Q: The target is a bacterial peptidase, possibly one domain of it, and the binder is a 69-residue minibinder whose two helices lie against it. What chemical problem does this site pose? Here are the sequences to work from.

Target sequence: MKTLILTSSGKLITSNKLDYFLPKPISESKILYVTTASNKIPDTSIIEKQKQIMSKLNYIYTEYDITNKSKEELKKVLSEQDIVYVEGGNTFYLLKSVRESGFDEILKEFIPKGLVYIGTSAGSYIASPSIITASWAKDGFDRCGVTDFKAMGLVPFLMQVHYVTGIKKMLEGKVKDLDLPLHVLNDDQAIVVKGETIQLIGGGEEIIM

Starting binder: MSEEDQEALDLEKWQAYESLRKEAQAELKRRVAAAGGGEEATERIGDELKKKYYALQQERVRELEAKYQ

Here is the predicted structure of the unmutated complex.
């Protein structure tokens, strides 16, 4: 049974709100912390803060960069993990690295076997069938040569993260042209996918477009 | 700051990001074409424009935040 947790910010991942959905407590899980998306951002302070929090909570994690990795290397490292946690950053650079390494193919093999996928920001976008909604974000101009937005397709819906109320009308205008369902999250929310079940968790009301 | 002011600030920031994104993409397209195209030119020019447009974004956001103080 597949398990994915798709978040807007990293807050929920270092909370005690996820253990209910996991095969075992997150602090007892072996986490591959994939920071590839941060290779192409100008300020990595939020990544460093997340690592400090995870270390303080005694999470068992290994920082990993999928850039230039082979499928064989990816199979080996992922076979040792309970969770793959894909961090935010530049979604287009992440997609490029996913395609060049075959990361998406390896995840499609391992997730059905019990590997848990956790995504934050770019890591949530990349799990969708397309990263078109990331092209609307403030860093959507820095596309790293990517023109085809087809992504990993681990879930059948699109994601929009970092929602704030002031952009509702603008976002509604863009959503009308989408051909797939959209889940919109503020920074206190996540989508949990377990098998066929899709569930919103976190603070605030469900955001409907 | 009022809820109304925060929503207006959010909207103006988003509009500024969209405007700058469109400017950056248009500039990238022109400069890559002038350089003969290709993945190398796209990545090199994109990295240069990233620095420029992050600075422009920060400047525009500071101006907008000051407007709502």
């Amino acid at each position: 049974m597949k398990t994915l947790i798709l978040t807007s910010s990293g807050k929920l991942i270092t909370s005690n709100k996820l253990d209910y959905f996991l095969p075992k407590p997150i602090s007892e899980s072996k986490i591959l912390y994939v920071t590839t998306a941060s290779n192409k951002i100008p300020d990595t302070s939020i990544i460093e803060k997340q690592k400090q929090i995870m270390s303080k909570l005694n999470y068992i994690y290994t920082e990993y960069d999928i850039t230039n990795k082979s499928k064989e290397e990816l199979k080996k490292v992922l076979s040792e993990q309970d969770i793959v946690y894909v961090e935010g950053g530049n979604t287009f650079y992440l997609l490029k690295s996913v395609r060049e390494s075959g990361f998406d193919e390896i995840l499609k093999e391992f997730i059905p076997k019990g590997l848990v996928y956790i995504g934050t920001s770019a890591g949530s976008y990349i799990a969708s069938p397309s990263i078109i909604t990331a092209s609307w974000a403030k860093d959507g101009f820095d596309r790293c040569g990517v023109t085809d937005f087809k992504a990993m397709g681990l879930v059948p819906f699109l994601m929009q993260v970092h929602y704030v109320t002031g952009i509702k009308k603008m976002l509604e205008g863009k959503v009308k042209d989408l051909d797939l369902p959209l889940h919109v999250l503020n920074d206190d929310q996540a989508i949990v996918v377990k098998g066929e079940t899709i569930q919103l968790i976190g603070g605030g009301e469900e955001i409907i477009m | 700051m009022s809820e109304e002011d925060q929503e207006a600030l959010d909207l103006e920031k988003w509009q500024a990001y969209e405007s700058l994104r469109k400017e950056a993409q248009a500039e990238l397209k022109r400069r890559v074409a002038a350089a003969g195209g290709g993945e190398e030119a796209t990545e090199r020019i994109g990295d240069e424009l990233k620095k420029k447009y992050y600075a422009l974004q920060q400047e525009r956001v500071r101006e907008l935040e000051a407007k709502y103080q």

A: The site is mixed. On the target, K40, K96, K138, R143 and K174 bring positive charge, D43 and D142 bring negative charge, and P42, F141, V164, I167 and M170 offer greasy surface. Loops supply much of it, so backbone groups are exposed too. A binder has to match charges, cover the greasy parts and satisfy that backbone, all at once. Everything said here about structure or ranking is computed: each effect comes from how a structure prediction model rates the interface, and nothing has been measured.

Q: Start with the mutant E59Q, on the binder's helix 2. The change removes a negative charge and keeps nearly the same size. How does it do?

A: It ranks about the same, so the working design stays as it is. Neither E59 nor Q59 has a steady contact with the target. With nothing touching the target, the lost charge probably has little to act on.

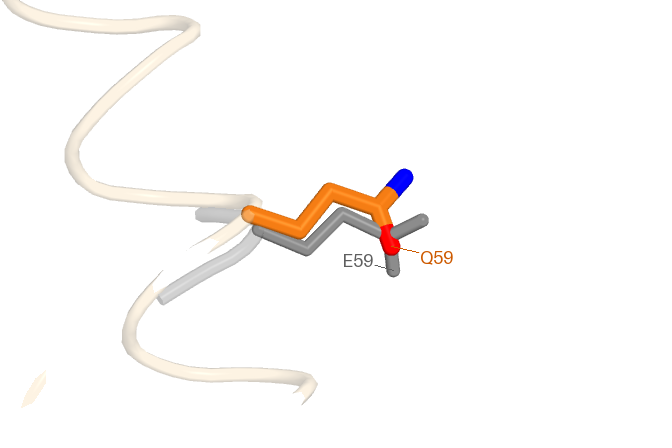
E59Q on the binder, with the old side chain in gray and the new one in orange; no target residue, which would be blue, is close enough to be drawn. Only one of the repeated predictions is pictured each time, with dashes for its possible hydrogen bonds; only those that persist from model to model count as bonds in the text.

Q: Next is Y17H, on helix 1. It swaps a large aromatic ring for a smaller, more polar one.

A: This mutant ranks worse, and the working design is kept. Y17 packs against the target's K138, while H17 has no steady contact. Other binder residues shift as well: E18 loses its salt bridge with K174 and R21 its hydrogen bond to the backbone of S135, though Y54 gains a hydrogen bond to D43. The smaller ring probably covers K138 less well.

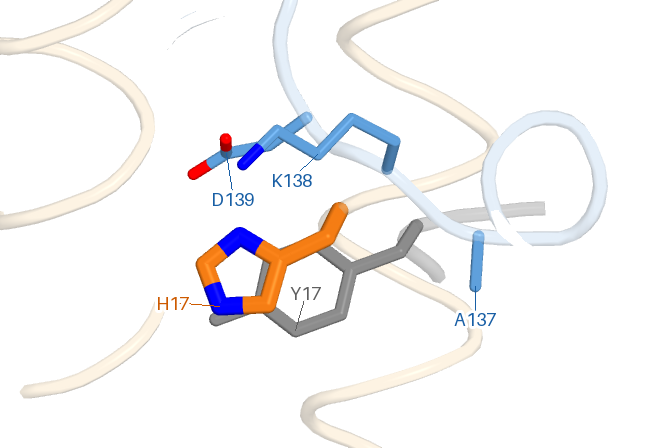
Y17H on the binder, near target residues A137, K138 and D139.

Q: What about two charge reversals together, E18K on helix 1 and E39K on helix 2?

A: The double mutant scores far below the working design, which is retained. In that design E18 forms a salt bridge with K174 and E39 forms one with K96, although E39 also sits near the target's like-charged E100. The model settles on no reliable pose for the mutant, so its new contacts are unknown. Lysine facing lysine would be expected to repel, but this pair can't say how much each change contributes.

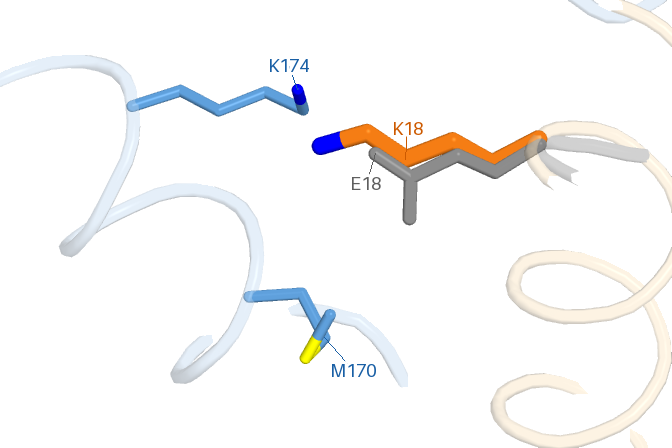
E18K on the binder, laid onto the earlier design's pose, near target residues M170 and K174.

Q: Consider D47L, on helix 2, where an acid gives way to a greasy side chain of similar size.

A: Worse, so the change isn't carried forward. D47 makes a salt bridge with the target's K40. Leucine has no charge to offer that lysine, which is a likely reason for the drop, but the mutant's pose is too uncertain to show what L47 does instead.

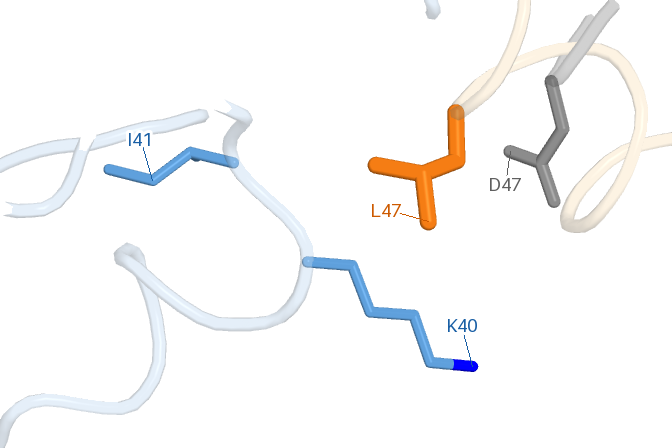
D47L on the binder, near target residues K40 and I41.

Q: Now take position 18 by itself, with E18R.

A: On its own this change ranks far worse, and E18 stays. The salt bridge between E18 and K174 can't survive a switch to arginine, and two positive charges would then face each other. That is the probable cause, though the model gives no dependable pose for R18. The result also shows that a reversal at position 18 is enough for a large predicted loss, without any change at E39.

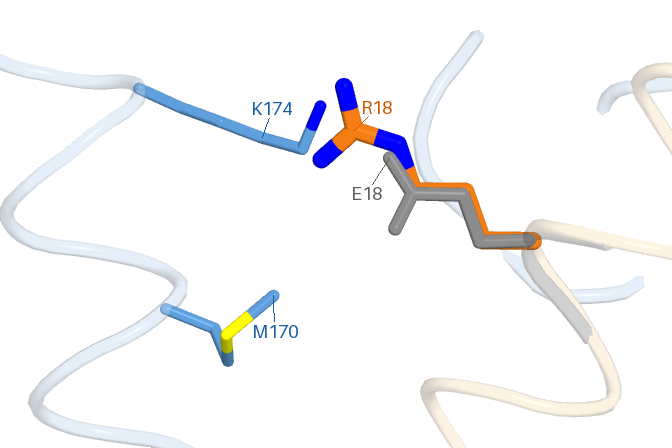
E18R on the binder, laid onto the earlier design's pose, near target residues M170 and K174.

Q: E7D, on helix 1, keeps the charge but shortens the side chain. What follows?

A: Hardly any difference in rank, so the working design doesn't change. E7 packs against T165 and G166; D7 still packs against G166 and forms a hydrogen bond to T165. Elsewhere, R21 gains packing on W136 while D10 loses its contact with G166. Either acid seems able to serve here, perhaps because both are polar enough to sit beside the threonine.

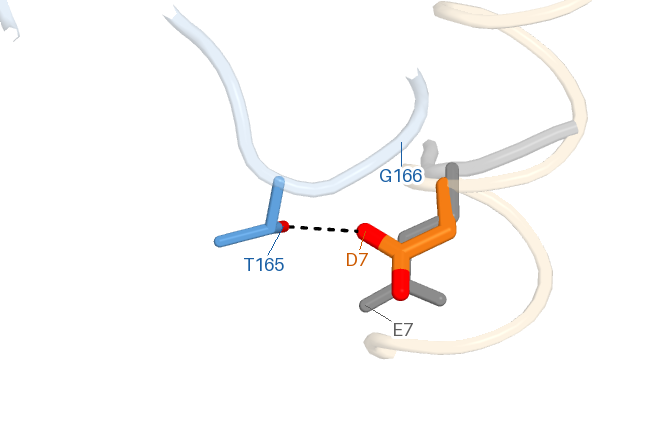
E7D on the binder, near target residues T165 and G166.

Q: Return to position 17 with Y17R, a long, positively charged side chain in place of the aromatic one.

A: It falls far below the working design and is dropped. Y17 packs on K138, itself positive, so an arginine there loses the aromatic surface and probably adds repulsion. No trustworthy pose emerges for the mutant, so the contacts of R17 remain unknown.

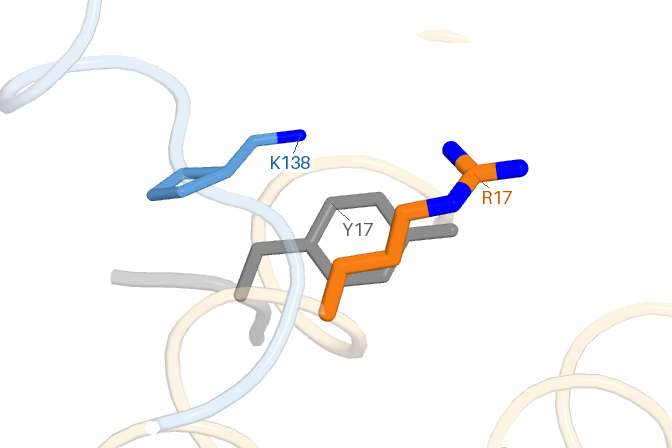
Y17R on the binder, near target residue K138.

Q: Then Y53I, on helix 2, which trades an aromatic residue for a smaller, branched greasy one.

A: This one ranks level with the working design, which is kept. Both Y53 and I53 pack on the target's F141, so greasy contact of either kind may be sufficient. Around it, Q25 gains a hydrogen bond to the backbone of D142 and L28 gains packing on R143, while D10 loses G166.

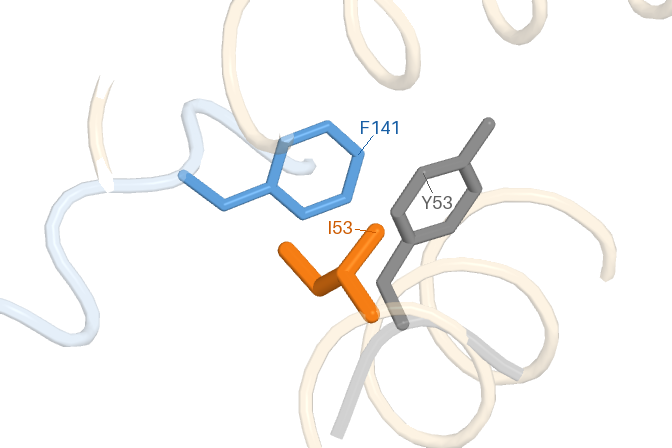
Y53I on the binder, with the old binder laid onto the new pose, near target residue F141.

Q: And Y17V, a small greasy side chain with neither ring nor charge?

A: Far worse again, so Y17 remains. The tyrosine's packing on K138 has no visible replacement, since the model finds no reliable pose for V17. Valine adds no repulsive charge, so lost size and aromatic surface are the more likely problem.

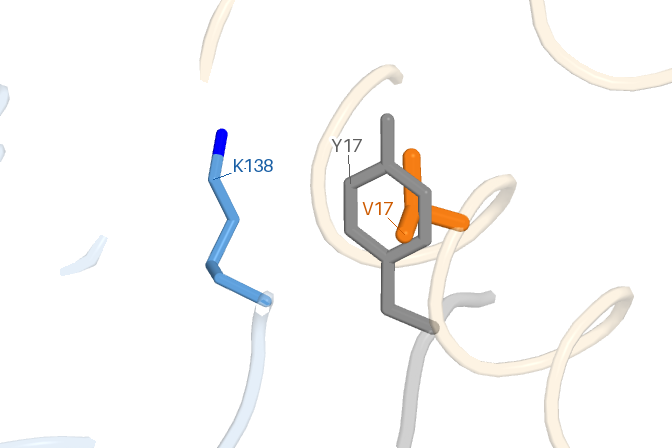
Y17V on the binder, near target residue K138.

Q: R21Y, one turn along helix 1, removes a positive charge and puts in an aromatic ring.

A: The mutant scores far below the working design. R21 hydrogen-bonds to the backbone of S135 and packs on G140 and F141, even though it sits near the like-charged R143 and K174. Relief from that crowding evidently doesn't rescue the change. A bulky ring may suit this spot poorly, but with no dependable pose for Y21 the contacts can't settle it.

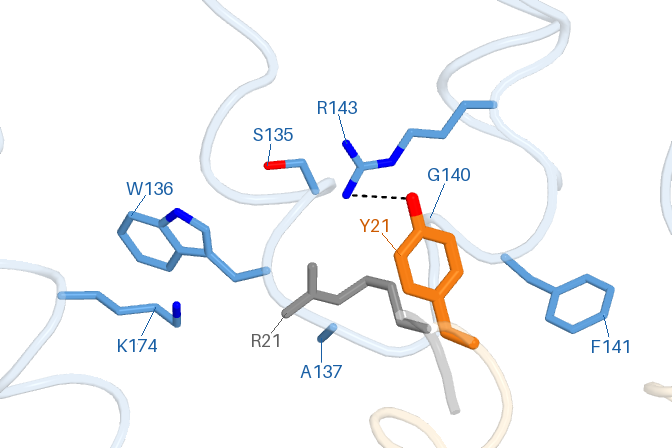
R21Y on the binder, near target residues S135, W136, A137, G140, F141, R143 and K174.

Q: T42R, on helix 2, replaces a small polar residue with a long, charged one. How does that rank?

A: Better, and T42R enters the working design. T42 only grazes the target's G145, whereas R42 packs on both C144 and G145. The longer side chain probably covers more of this loop. Contacts also move elsewhere: Q15 now packs on M170 and Q25 hydrogen-bonds to the backbone of D142, while R21 no longer crowds R143 and K174.

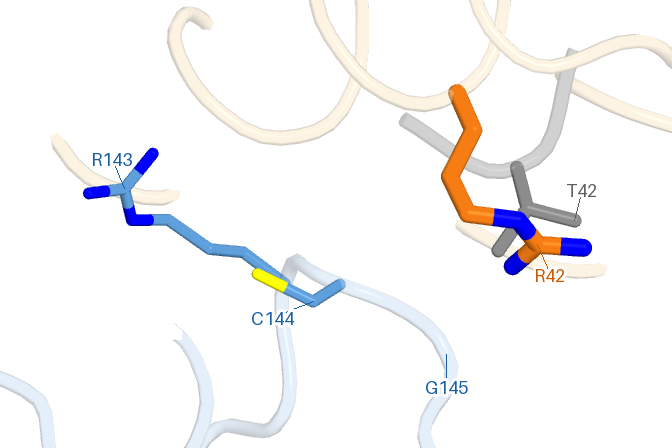
T42R on the binder, near target residues R143, C144 and G145.

Q: From that design, try Q15Y on helix 1, a larger aromatic side chain in place of a polar one.

A: It ranks far worse, and Q15 is kept. Q15 packs on M170, a greasy residue that might be thought to welcome a ring. The mutant yields no confident placement for Y15, so the contacts don't explain the size of the loss.

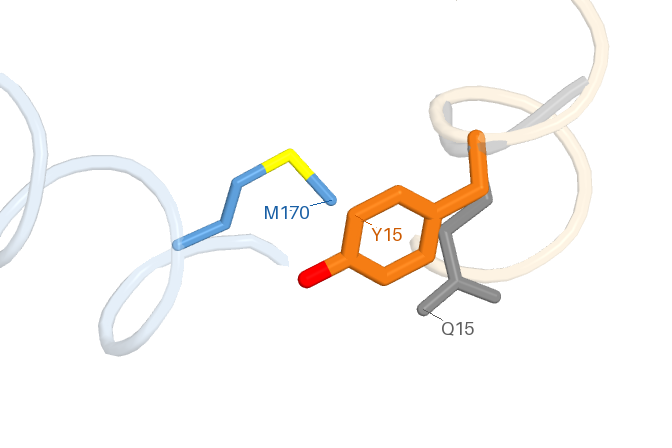
Q15Y on the binder, laid onto the earlier design's pose, near target residue M170.

Q: Two changes on helix 1 come together next: Y17W, which enlarges the aromatic side chain, and R21N, which shortens a charged one into a neutral polar one.

A: The double mutant scores above the working design and replaces it. W17 keeps the packing on K138. N21 keeps the packing on G140 and F141, but its hydrogen bonds now go to the backbone of A137 and K138 instead of S135. Q15 loses M170, and Q57 loses its packing on K138. A compact polar side chain probably suits the exposed backbone near position 21, but the gain belongs to the pair and can't be divided.

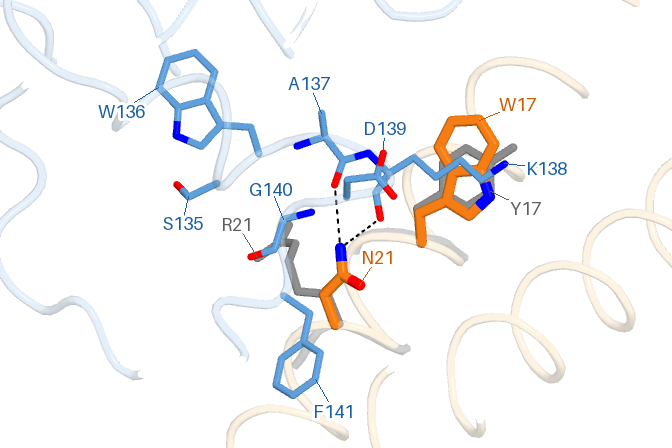
Y17W and R21N on the binder, near target residues S135, W136, A137, K138, D139, G140 and F141.

Q: With both of those in place, K50E reverses a charge on helix 2. Where does it land?

A: Above the working design, so E50 is carried forward. In that design K50 packs on P42, F141 and R143 and has a salt bridge with D139. E50 holds the same packing, exchanges that salt bridge for one with R143, and adds a hydrogen bond to N90. An acid beside arginine is a sensible charge match, and likely part of the gain. Nearby, the backbone of E43 also hydrogen-bonds to R143, while Q25 loses its contacts with F141 and D142.

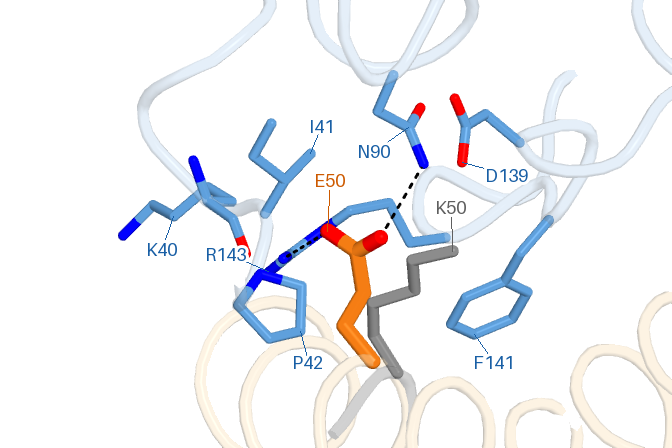
K50E on the binder, near target residues K40, I41, P42, N90, D139, F141 and R143.

Q: And W14I, on helix 1, a large aromatic side chain cut down to a smaller greasy one?

A: That ranks worse, so W14 stays. The tryptophan packs on W136, A137, Q160, H162, I167 and M170; I14 retains only A137 and I167. Isoleucine is greasy too, so the loss most likely reflects its smaller size.

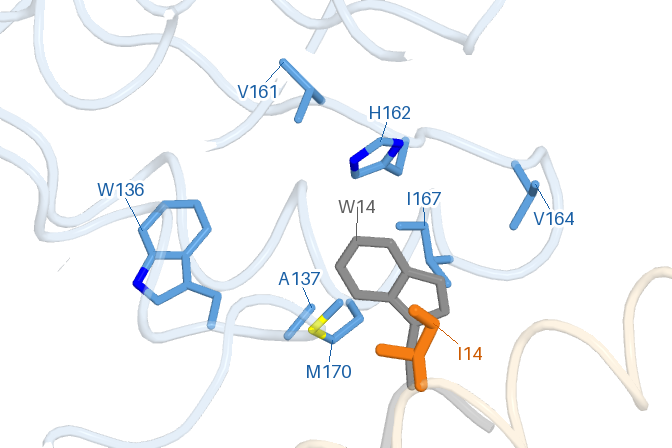
W14I on the binder, near target residues W136, A137, V161, H162, V164, I167 and M170.

Q: Which design stands at the end, and what does this target want from a binder?

A: The best is the starting design with T42R, Y17W, R21N and K50E, and it ranks far better than the start.

Final binder: MSEEDQEALDLEKWQAWESLNKEAQAELKRRVAAAGGGEEARERIGDELEKKYYALQQERVRELEAKYQ

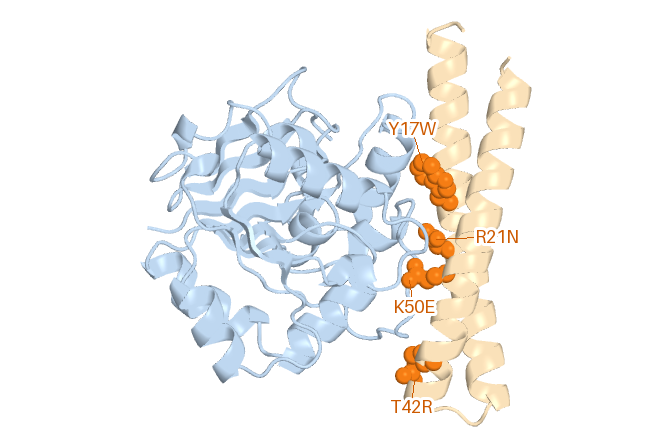
The whole final complex, with the target in pale blue, the binder in pale orange and the side chains that differ from the start as orange spheres.

The predictions favor acids facing the target's positive charges. E18 pairs with K174, D47 with K40 and R143, and E50 with R143. Reversing E18 or neutralizing D47 is predicted to cost, while E39, paired with K96, was reversed only alongside E18, so its own weight is unknown.

They also favor large aromatics at two places on helix 1. Position 14 wants tryptophan's broad surface over the patch around I167 and M170. Position 17 wants a big ring on K138: histidine, arginine and valine all rank below tyrosine, and tryptophan does well, though only tested with R21N. Position 21 suits a polar side chain that reaches the loop backbone, with asparagine carrying that same caveat, and position 42 gains from arginine's length.

Some positions are forgiving: 7 accepts either acid, 53 accepts tyrosine or isoleucine against F141, and 59 tolerates losing its charge. What to avoid is positive charge at 17 or 18, a small side chain at 14 or 17, and tyrosine at 15 or 21. Whether any of these designs really binds is still unknown.